User: The target is a cyclic nucleotide-binding protein from Cyanobacteriota: MLGPIQAIELLMTTPNHQTYSAGDKIFEIGSVGEVMYGVIEGAVDLWVEGQVVETISAGDVFGEGALVQNSHLRASTAVAKTDCRLALVDETHFKFLVQETPLFALEVIRSLSTRLRALKAA

The starting binder is a nanobody, numbered sequentially along its chain: QVQLVESGGGLVQAGGSLRLSCAASGRTFSIIIMGWFRQAPGKEREFVAAIGWITGRTYYADSVKGRFTISRDNAKNTVYLQMNSLKPEDTAVYYCAAVELRLGLGLLALKYYWGQGTQVTVSS

The predicted pose of the binder on its target:
Amino acid sequence: MLGPIQAIELLMTTPNHQTYSAGDKIFEIGSVGEVMYGVIEGAVDLWVEGQVVETISAGDVFGEGALVQNSHLRASTAVAKTDCRLALVDETHFKFLVQETPLFALEVIRSLSTRLRALKAA
Amino acid sequence: QVQLVESGGGLVQAGGSLRLSCAASGRTFSIIIMGWFRQAPGKEREFVAAIGWITGRTYYADSVKGRFTISRDNAKNTVYLQMNSLKPEDTAVYYCAAVELRLGLGLLALKYYWGQGTQVTVSS
């Protein structure tokens, strides 16, 4: 789709960070998502059916399902638990980061693996 | 925390050549890409060339392919832009740029650095 040149141009012109106040809704279950998020500071709660199913802390990522799943739909509602600062990455930037530094992909996989293990232990 | 210093700009006749250099200093170990953009008076800044710092893969705007070559010297934290067969439309301020990715702090803390720019003027 977009080549690496277009991804580089987007990286240089696209805002990477956004701040949220505690209680702010970042996205809603069932909506179409075009970015994933990394938590730089603070924490985010993921809600399904009125229950917090995960809390995402600084150093972790969320919302990647909208980039990797064919539906591009959000599987949860994300709400800032605290004041937070988030990094936003769209599909083009994600693919470019994976291409130029595979360690980025390994860090995403590690985060997801750690969280899956925690859920299985609960 | 990364400083970029360009050099090598100047006045050259059409058909001539110039070599730009951009030296990076400071916290350079997390740089994933470096490159060049340019801006002519009254126009938007446009991409020229880039090189993946880890991969060595090169990227070029269509307008410069075959004429410009980007290269790197990782030991000197320096990227070069060899500009051949220069045309008057290549006249612009050329900016060095770098992208840093810091792992472990959300994985997605991209930071951008720009040099001060160096003037390239191609006379006909």

Where do they meet?

Reply: The nanobody covers a largely nonpolar patch that includes the target's helical I8, M12 and F104. Its CDR2 lies by target Q99 and E100, and its CDR3 reaches the neighboring strands. All structures and outcomes here are computed, with no binding measured.

User: In the first trial, would L103M, G104K and L108R make the binder hold more firmly?

Reply: No, less firmly, by prediction. The model cannot place this CDR3 variant reliably. Binder L108 originally rests against target G38, A87 and F104, where a charge may be unwelcome, but any of the changes could be responsible.

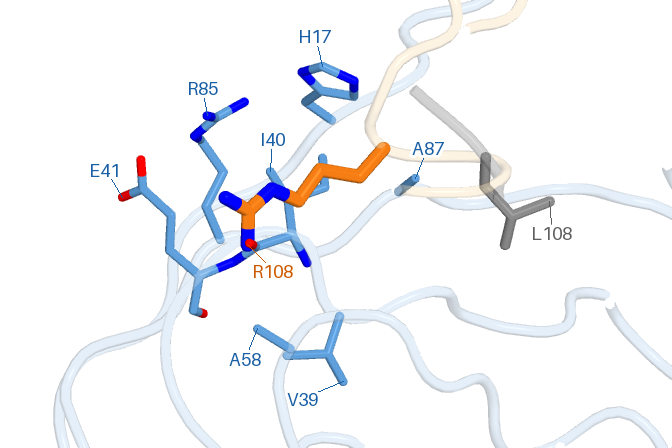
L108R overlaid on the earlier pose near target V39, I40 and A87, with the old side chain gray, the new orange and target residues blue. Throughout, dashed lines are the polar contacts of just the one model drawn; the description keeps to bonds found in a majority of the models.

User: Give me a call on L103I with L108F: keep, cut or indifferent?

Reply: Keep; predicted binding improves, making this the best design so far. Binder residue 103 moves from target L103 to target F104 and E107. The ring at 108 retains target G38 and A87, leaves F104, and adds I40, G59 and V61. Broader nonpolar coverage plausibly helps, though the changes share the credit.

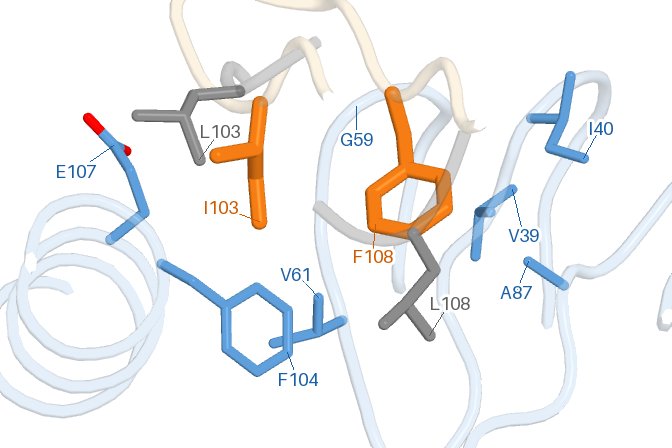
L108F and L103I near target V61, A87, F104 and E107, with the old binder overlaid on the new pose.

User: Do I33L, V99I and K111L leave binding unchanged?

Reply: No, computed binding goes up, and all three carry forward. In CDR1, L33 adds target I8 to its contact with F96. In CDR3, I99 stays against target L11 and M12, while 111 has no stable contact before or after. A snugger nonpolar fit is possible, but no change is isolated.

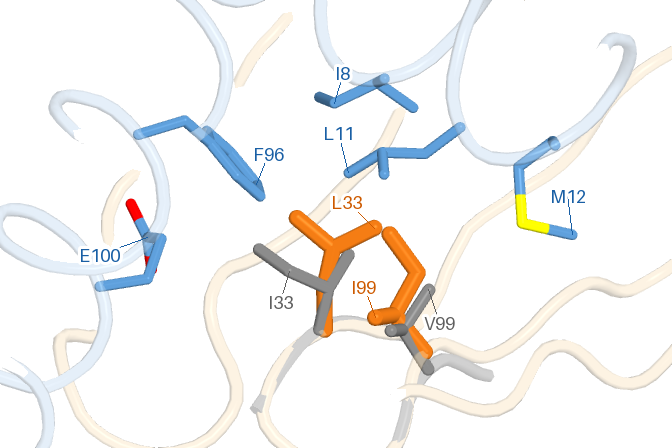
V99I and I33L beside target I8, L11, M12 and F96.

User: Is the G52D, Y59R variant worse than the best design so far?

Reply: Yes, it is predicted to be far worse, with no dependable placement. In CDR2, Y59 touches target P4 and I8 and hydrogen-bonds to Q99 and E100. Losing that ring could hurt, as could putting an acid at 52, close to target E100.

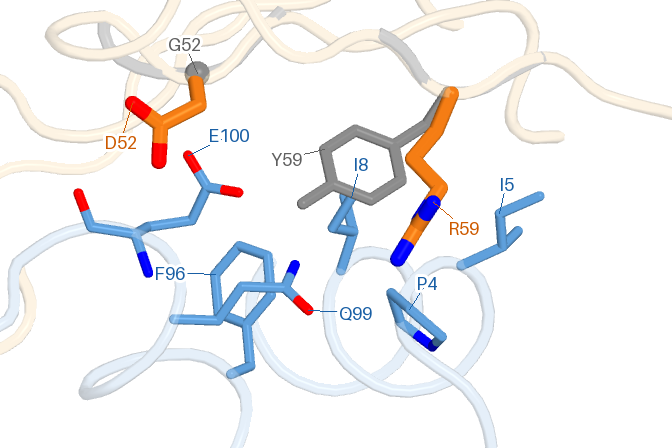
Y59R and G52D overlaid on the earlier pose near target I8, Q99 and E100.

User: Would I103N be worth keeping?

Reply: No, predicted binding declines. Isoleucine leans on target F104 and E107, whereas asparagine finds no lasting partner, and hydrogen bonds to target N16 and H17 vanish elsewhere. A polar amide probably suits the phenyl ring poorly.

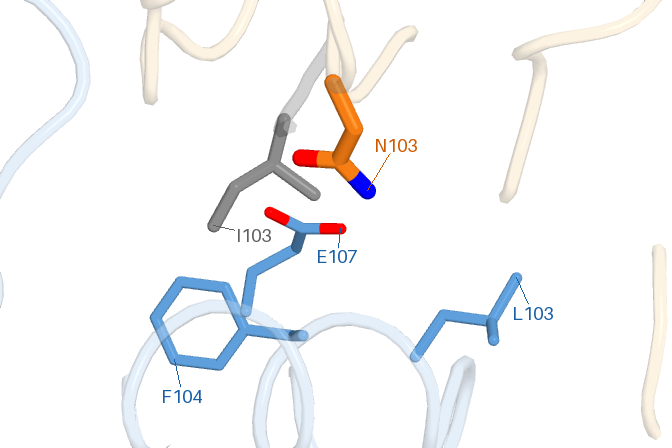
I103N beside target F104 and E107.

User: Is binding lost with Y112I?

Reply: No, it is expected to stay about level, so the best design so far stands. At this CDR3 position, isoleucine keeps target L11 and M12 but gives up tyrosine's hydrogen bond to N16, suggesting that bond is dispensable.

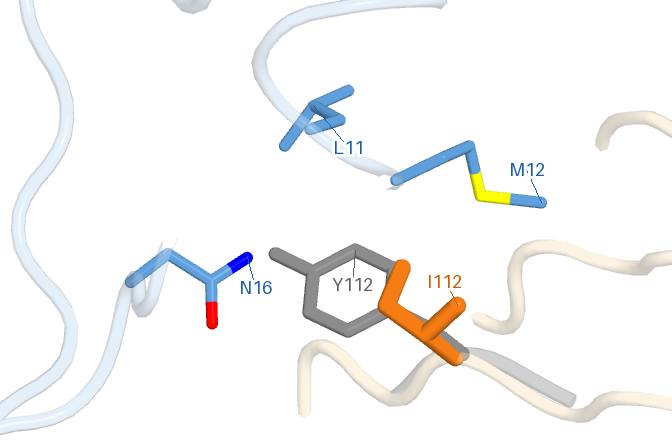
Y112I beside target L11, M12 and N16.

User: Would Y59I with Y112H give a firmer hold?

Reply: No, the modelled hold is weaker. Binder I59 touches target I5 and I8 but cannot hydrogen-bond to Q99 or E100. H112 trades target N16 for a bond to the L11 backbone. The lost bonds at 59 are a plausible, unproven cause.

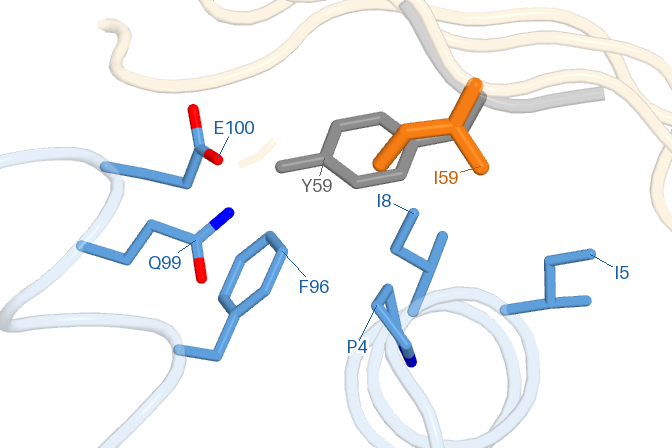
Y59I near target I5, I8, Q99 and E100.

User: Keep or cut I32R with Y59W?

Reply: Cut; predicted binding worsens greatly, and the pose becomes uncertain. Arginine brings charge where CDR1's I32 meets target T101, and tryptophan is bulkier than tyrosine and lacks its hydroxyl. Either could be the problem.

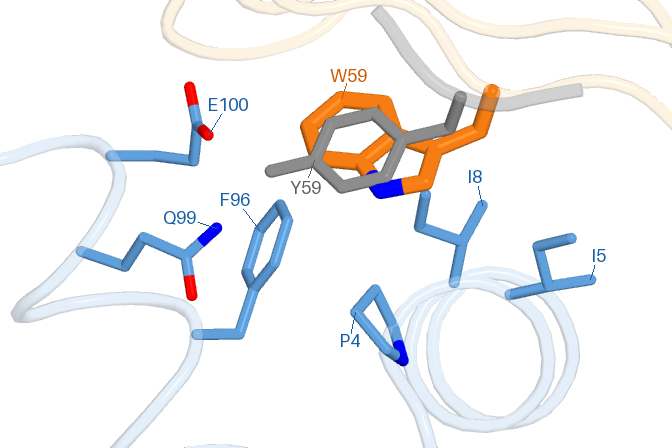
Y59W near target P4, I8, Q99 and E100.

User: Does R57A leave binding as it is?

Reply: No, computed binding goes down. This CDR2 arginine lies along target Q99, while alanine only grazes E100. The long side chain probably supplies useful reach, and its charge may complement the nearby acid.

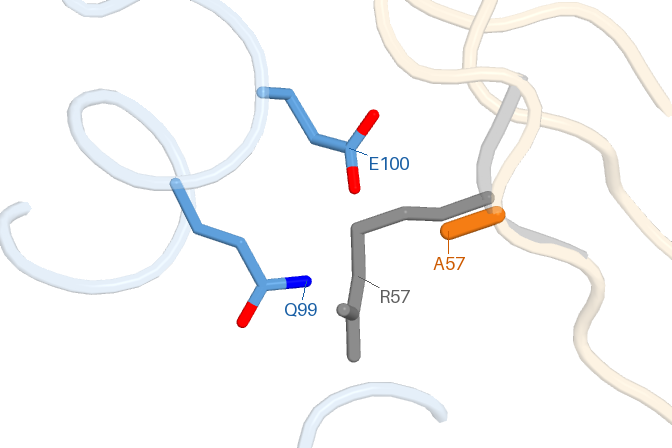
R57A beside target Q99 and E100.

User: Is the variant with I54L, L101Q and L110F a worse binder?

Reply: Yes, by prediction. L54 in CDR2 picks up target P102. In CDR3, Q101 exchanges contact with target F104 for a hydrogen bond to T101, and F110 adds target L11 but loses the backbone bond to H17. Binder I103 also leaves target F104, so uncovering that ring may contribute.

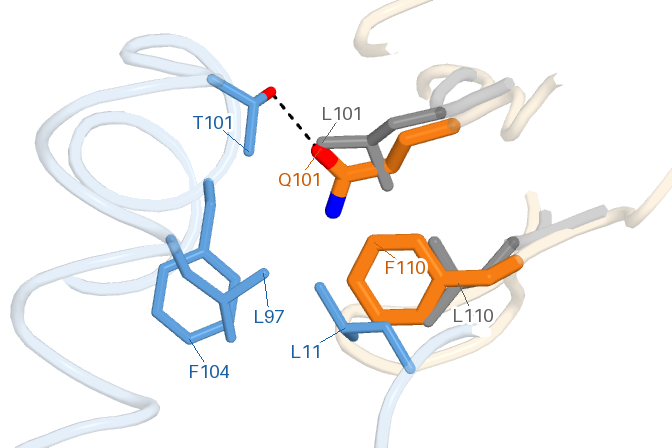
L110F and L101Q near target L11, L97, T101 and F104, with the old binder overlaid on the new pose.

User: If F108M were adopted, would it be worth keeping?

Reply: No, modelled binding declines. Methionine keeps target V61 and F104 and reaches V108, but abandons G38, G59 and A87. A flat ring seems better at covering these small residues than a flexible chain.

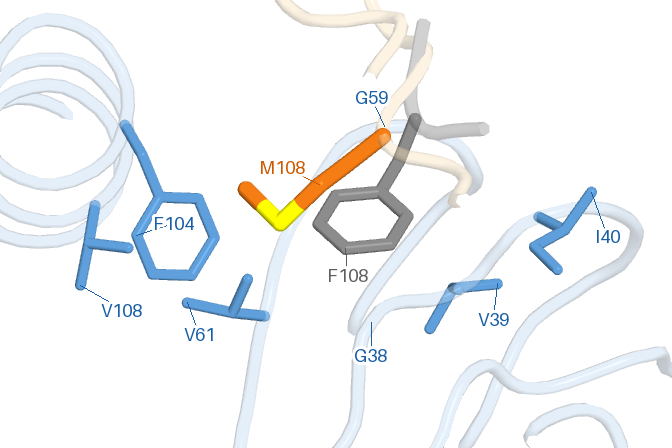
F108M near target G38, G59, V61, F104 and V108.

User: Is binding lost with I103G?

Reply: Yes, predicted binding falls. Glycine has no side chain to meet target F104 and E107, and may loosen the loop. A new backbone bond between binder G106 and target G59 apparently fails to compensate.

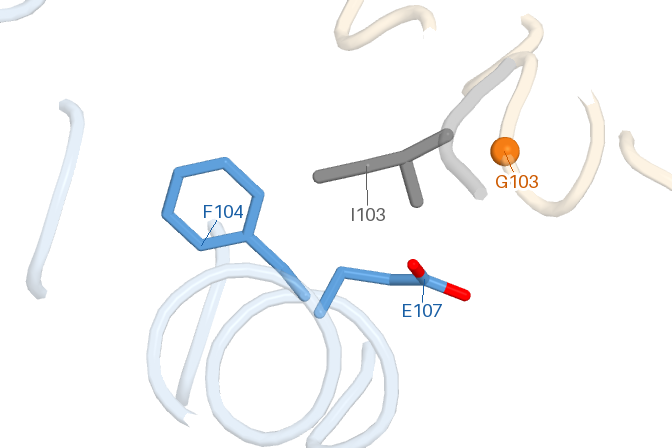
I103G beside target F104 and E107.

User: Would I54R, Y59I and I103K together tighten the hold?

Reply: No, the predicted hold is far weaker, with no trustworthy pose. The variant removes the tyrosine's hydrogen bonds, replaces the isoleucine beside target F104 with a charge, and adds another near target E100 and T101. Their effects cannot be separated.

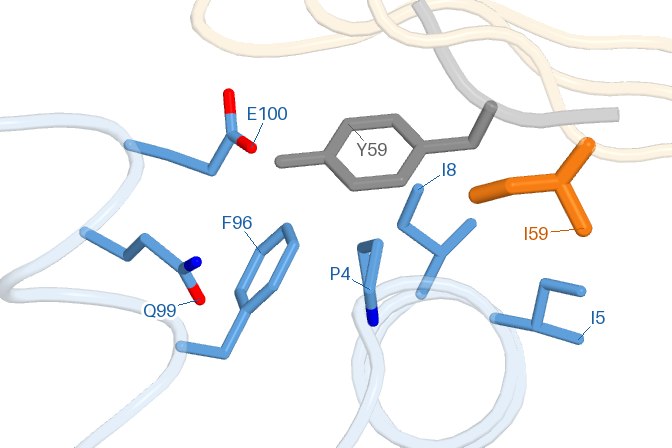
Y59I among target P4, I8, Q99 and E100.

User: What is the call on A98L with F108Y?

Reply: Cut; computed binding worsens. In CDR3, A98 only brushes target M12, and leucine gains no stable contact. Y108 hydrogen-bonds to the target's E107 backbone but leaves G38, G59 and A87. Its hydroxyl may redirect the ring, though A98L could also matter.

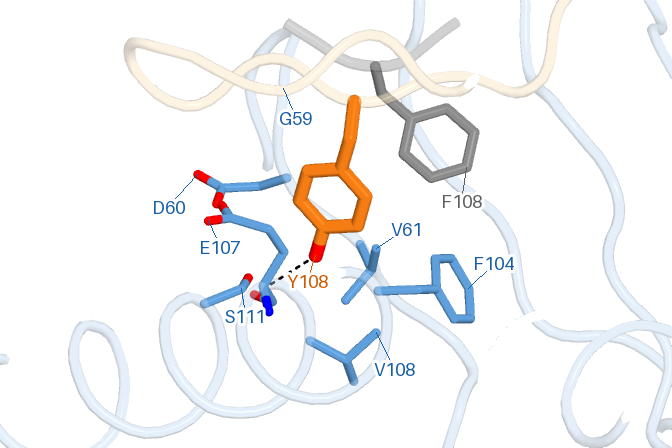
F108Y near target G59, V61, F104 and E107.

User: Do R57K and F108I leave binding unchanged?

Reply: No, predicted binding drops sharply, and the model finds no convincing arrangement. Lysine keeps the charge near target Q99 but changes the shape, while isoleucine may be too short to span the strand surface. Neither is tried alone.

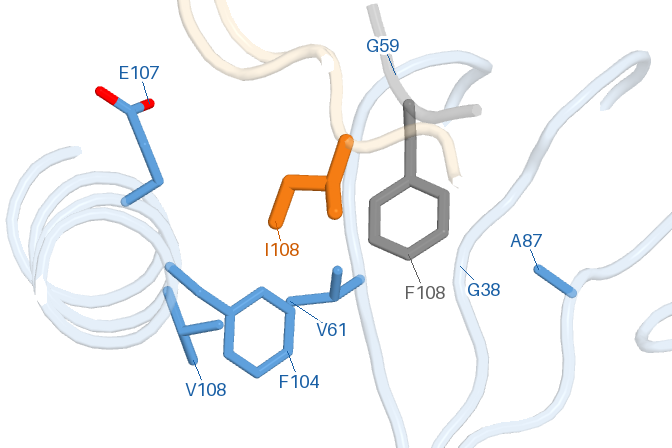
F108I near target G38, V61, A87 and F104.

User: Is Y112N worse than the best design so far?

Reply: No, it is predicted to be far better, and it is kept. Asparagine releases target N16, stays against M12 and hydrogen-bonds to the L11 backbone, while binder L110 gains contact with L11. A compact polar group may fit well here. However, tyrosine and histidine form that bond in other variants, so contacts do not fully explain the gain.

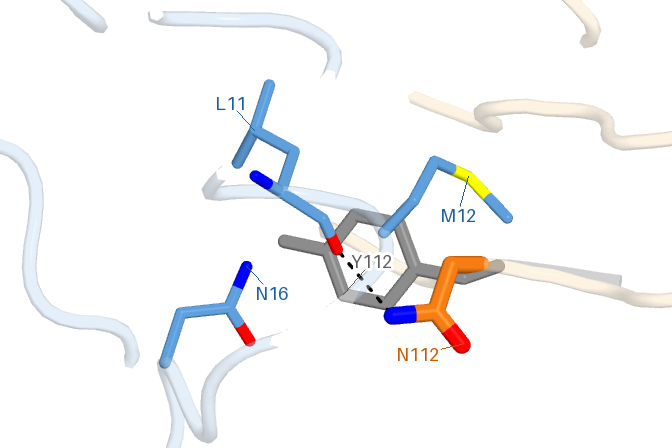
Y112N beside target L11, M12 and N16.

User: Which design is best overall?

Reply: The one carrying I33L, V99I, L103I, L108F, K111L and Y112N. It is predicted to bind far better than the start, with a confidently modelled interface: QVQLVESGGGLVQAGGSLRLSCAASGRTFSIILMGWFRQAPGKEREFVAAIGWITGRTYYADSVKGRFTISRDNAKNTVYLQMNSLKPEDTAVYYCAAIELRIGLGLFALLNYWGQGTQVTVSS

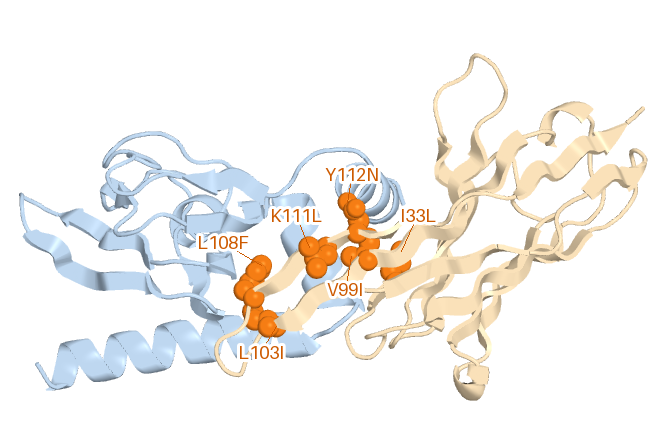
The final complex, with the target pale blue, the binder pale orange and side chains that differ from the start as orange spheres.

User: What does this target want from a binder?

Reply: The predictions favor broad nonpolar coverage edged with hydrogen bonds. Binder L33 and I99, with framework F37, F47 and W114, cover the helix bearing target I8 and M12, although their individual contributions are untested. Binder L101 and I103 cover target F104, and F108 spreads over the small strand residues.

At the edges, the predictions favor arginine at binder position 57 beside target Q99, tyrosine at 59 bonding to Q99 and E100, and asparagine at 112 against the target's L11 backbone.

They disfavor asparagine or glycine at 103, methionine at 108 and alanine at 57. Replacing Y59, trying other residues at 108 or adding charge at nonpolar contacts also fares poorly, though only in combinations, so those warnings are less certain.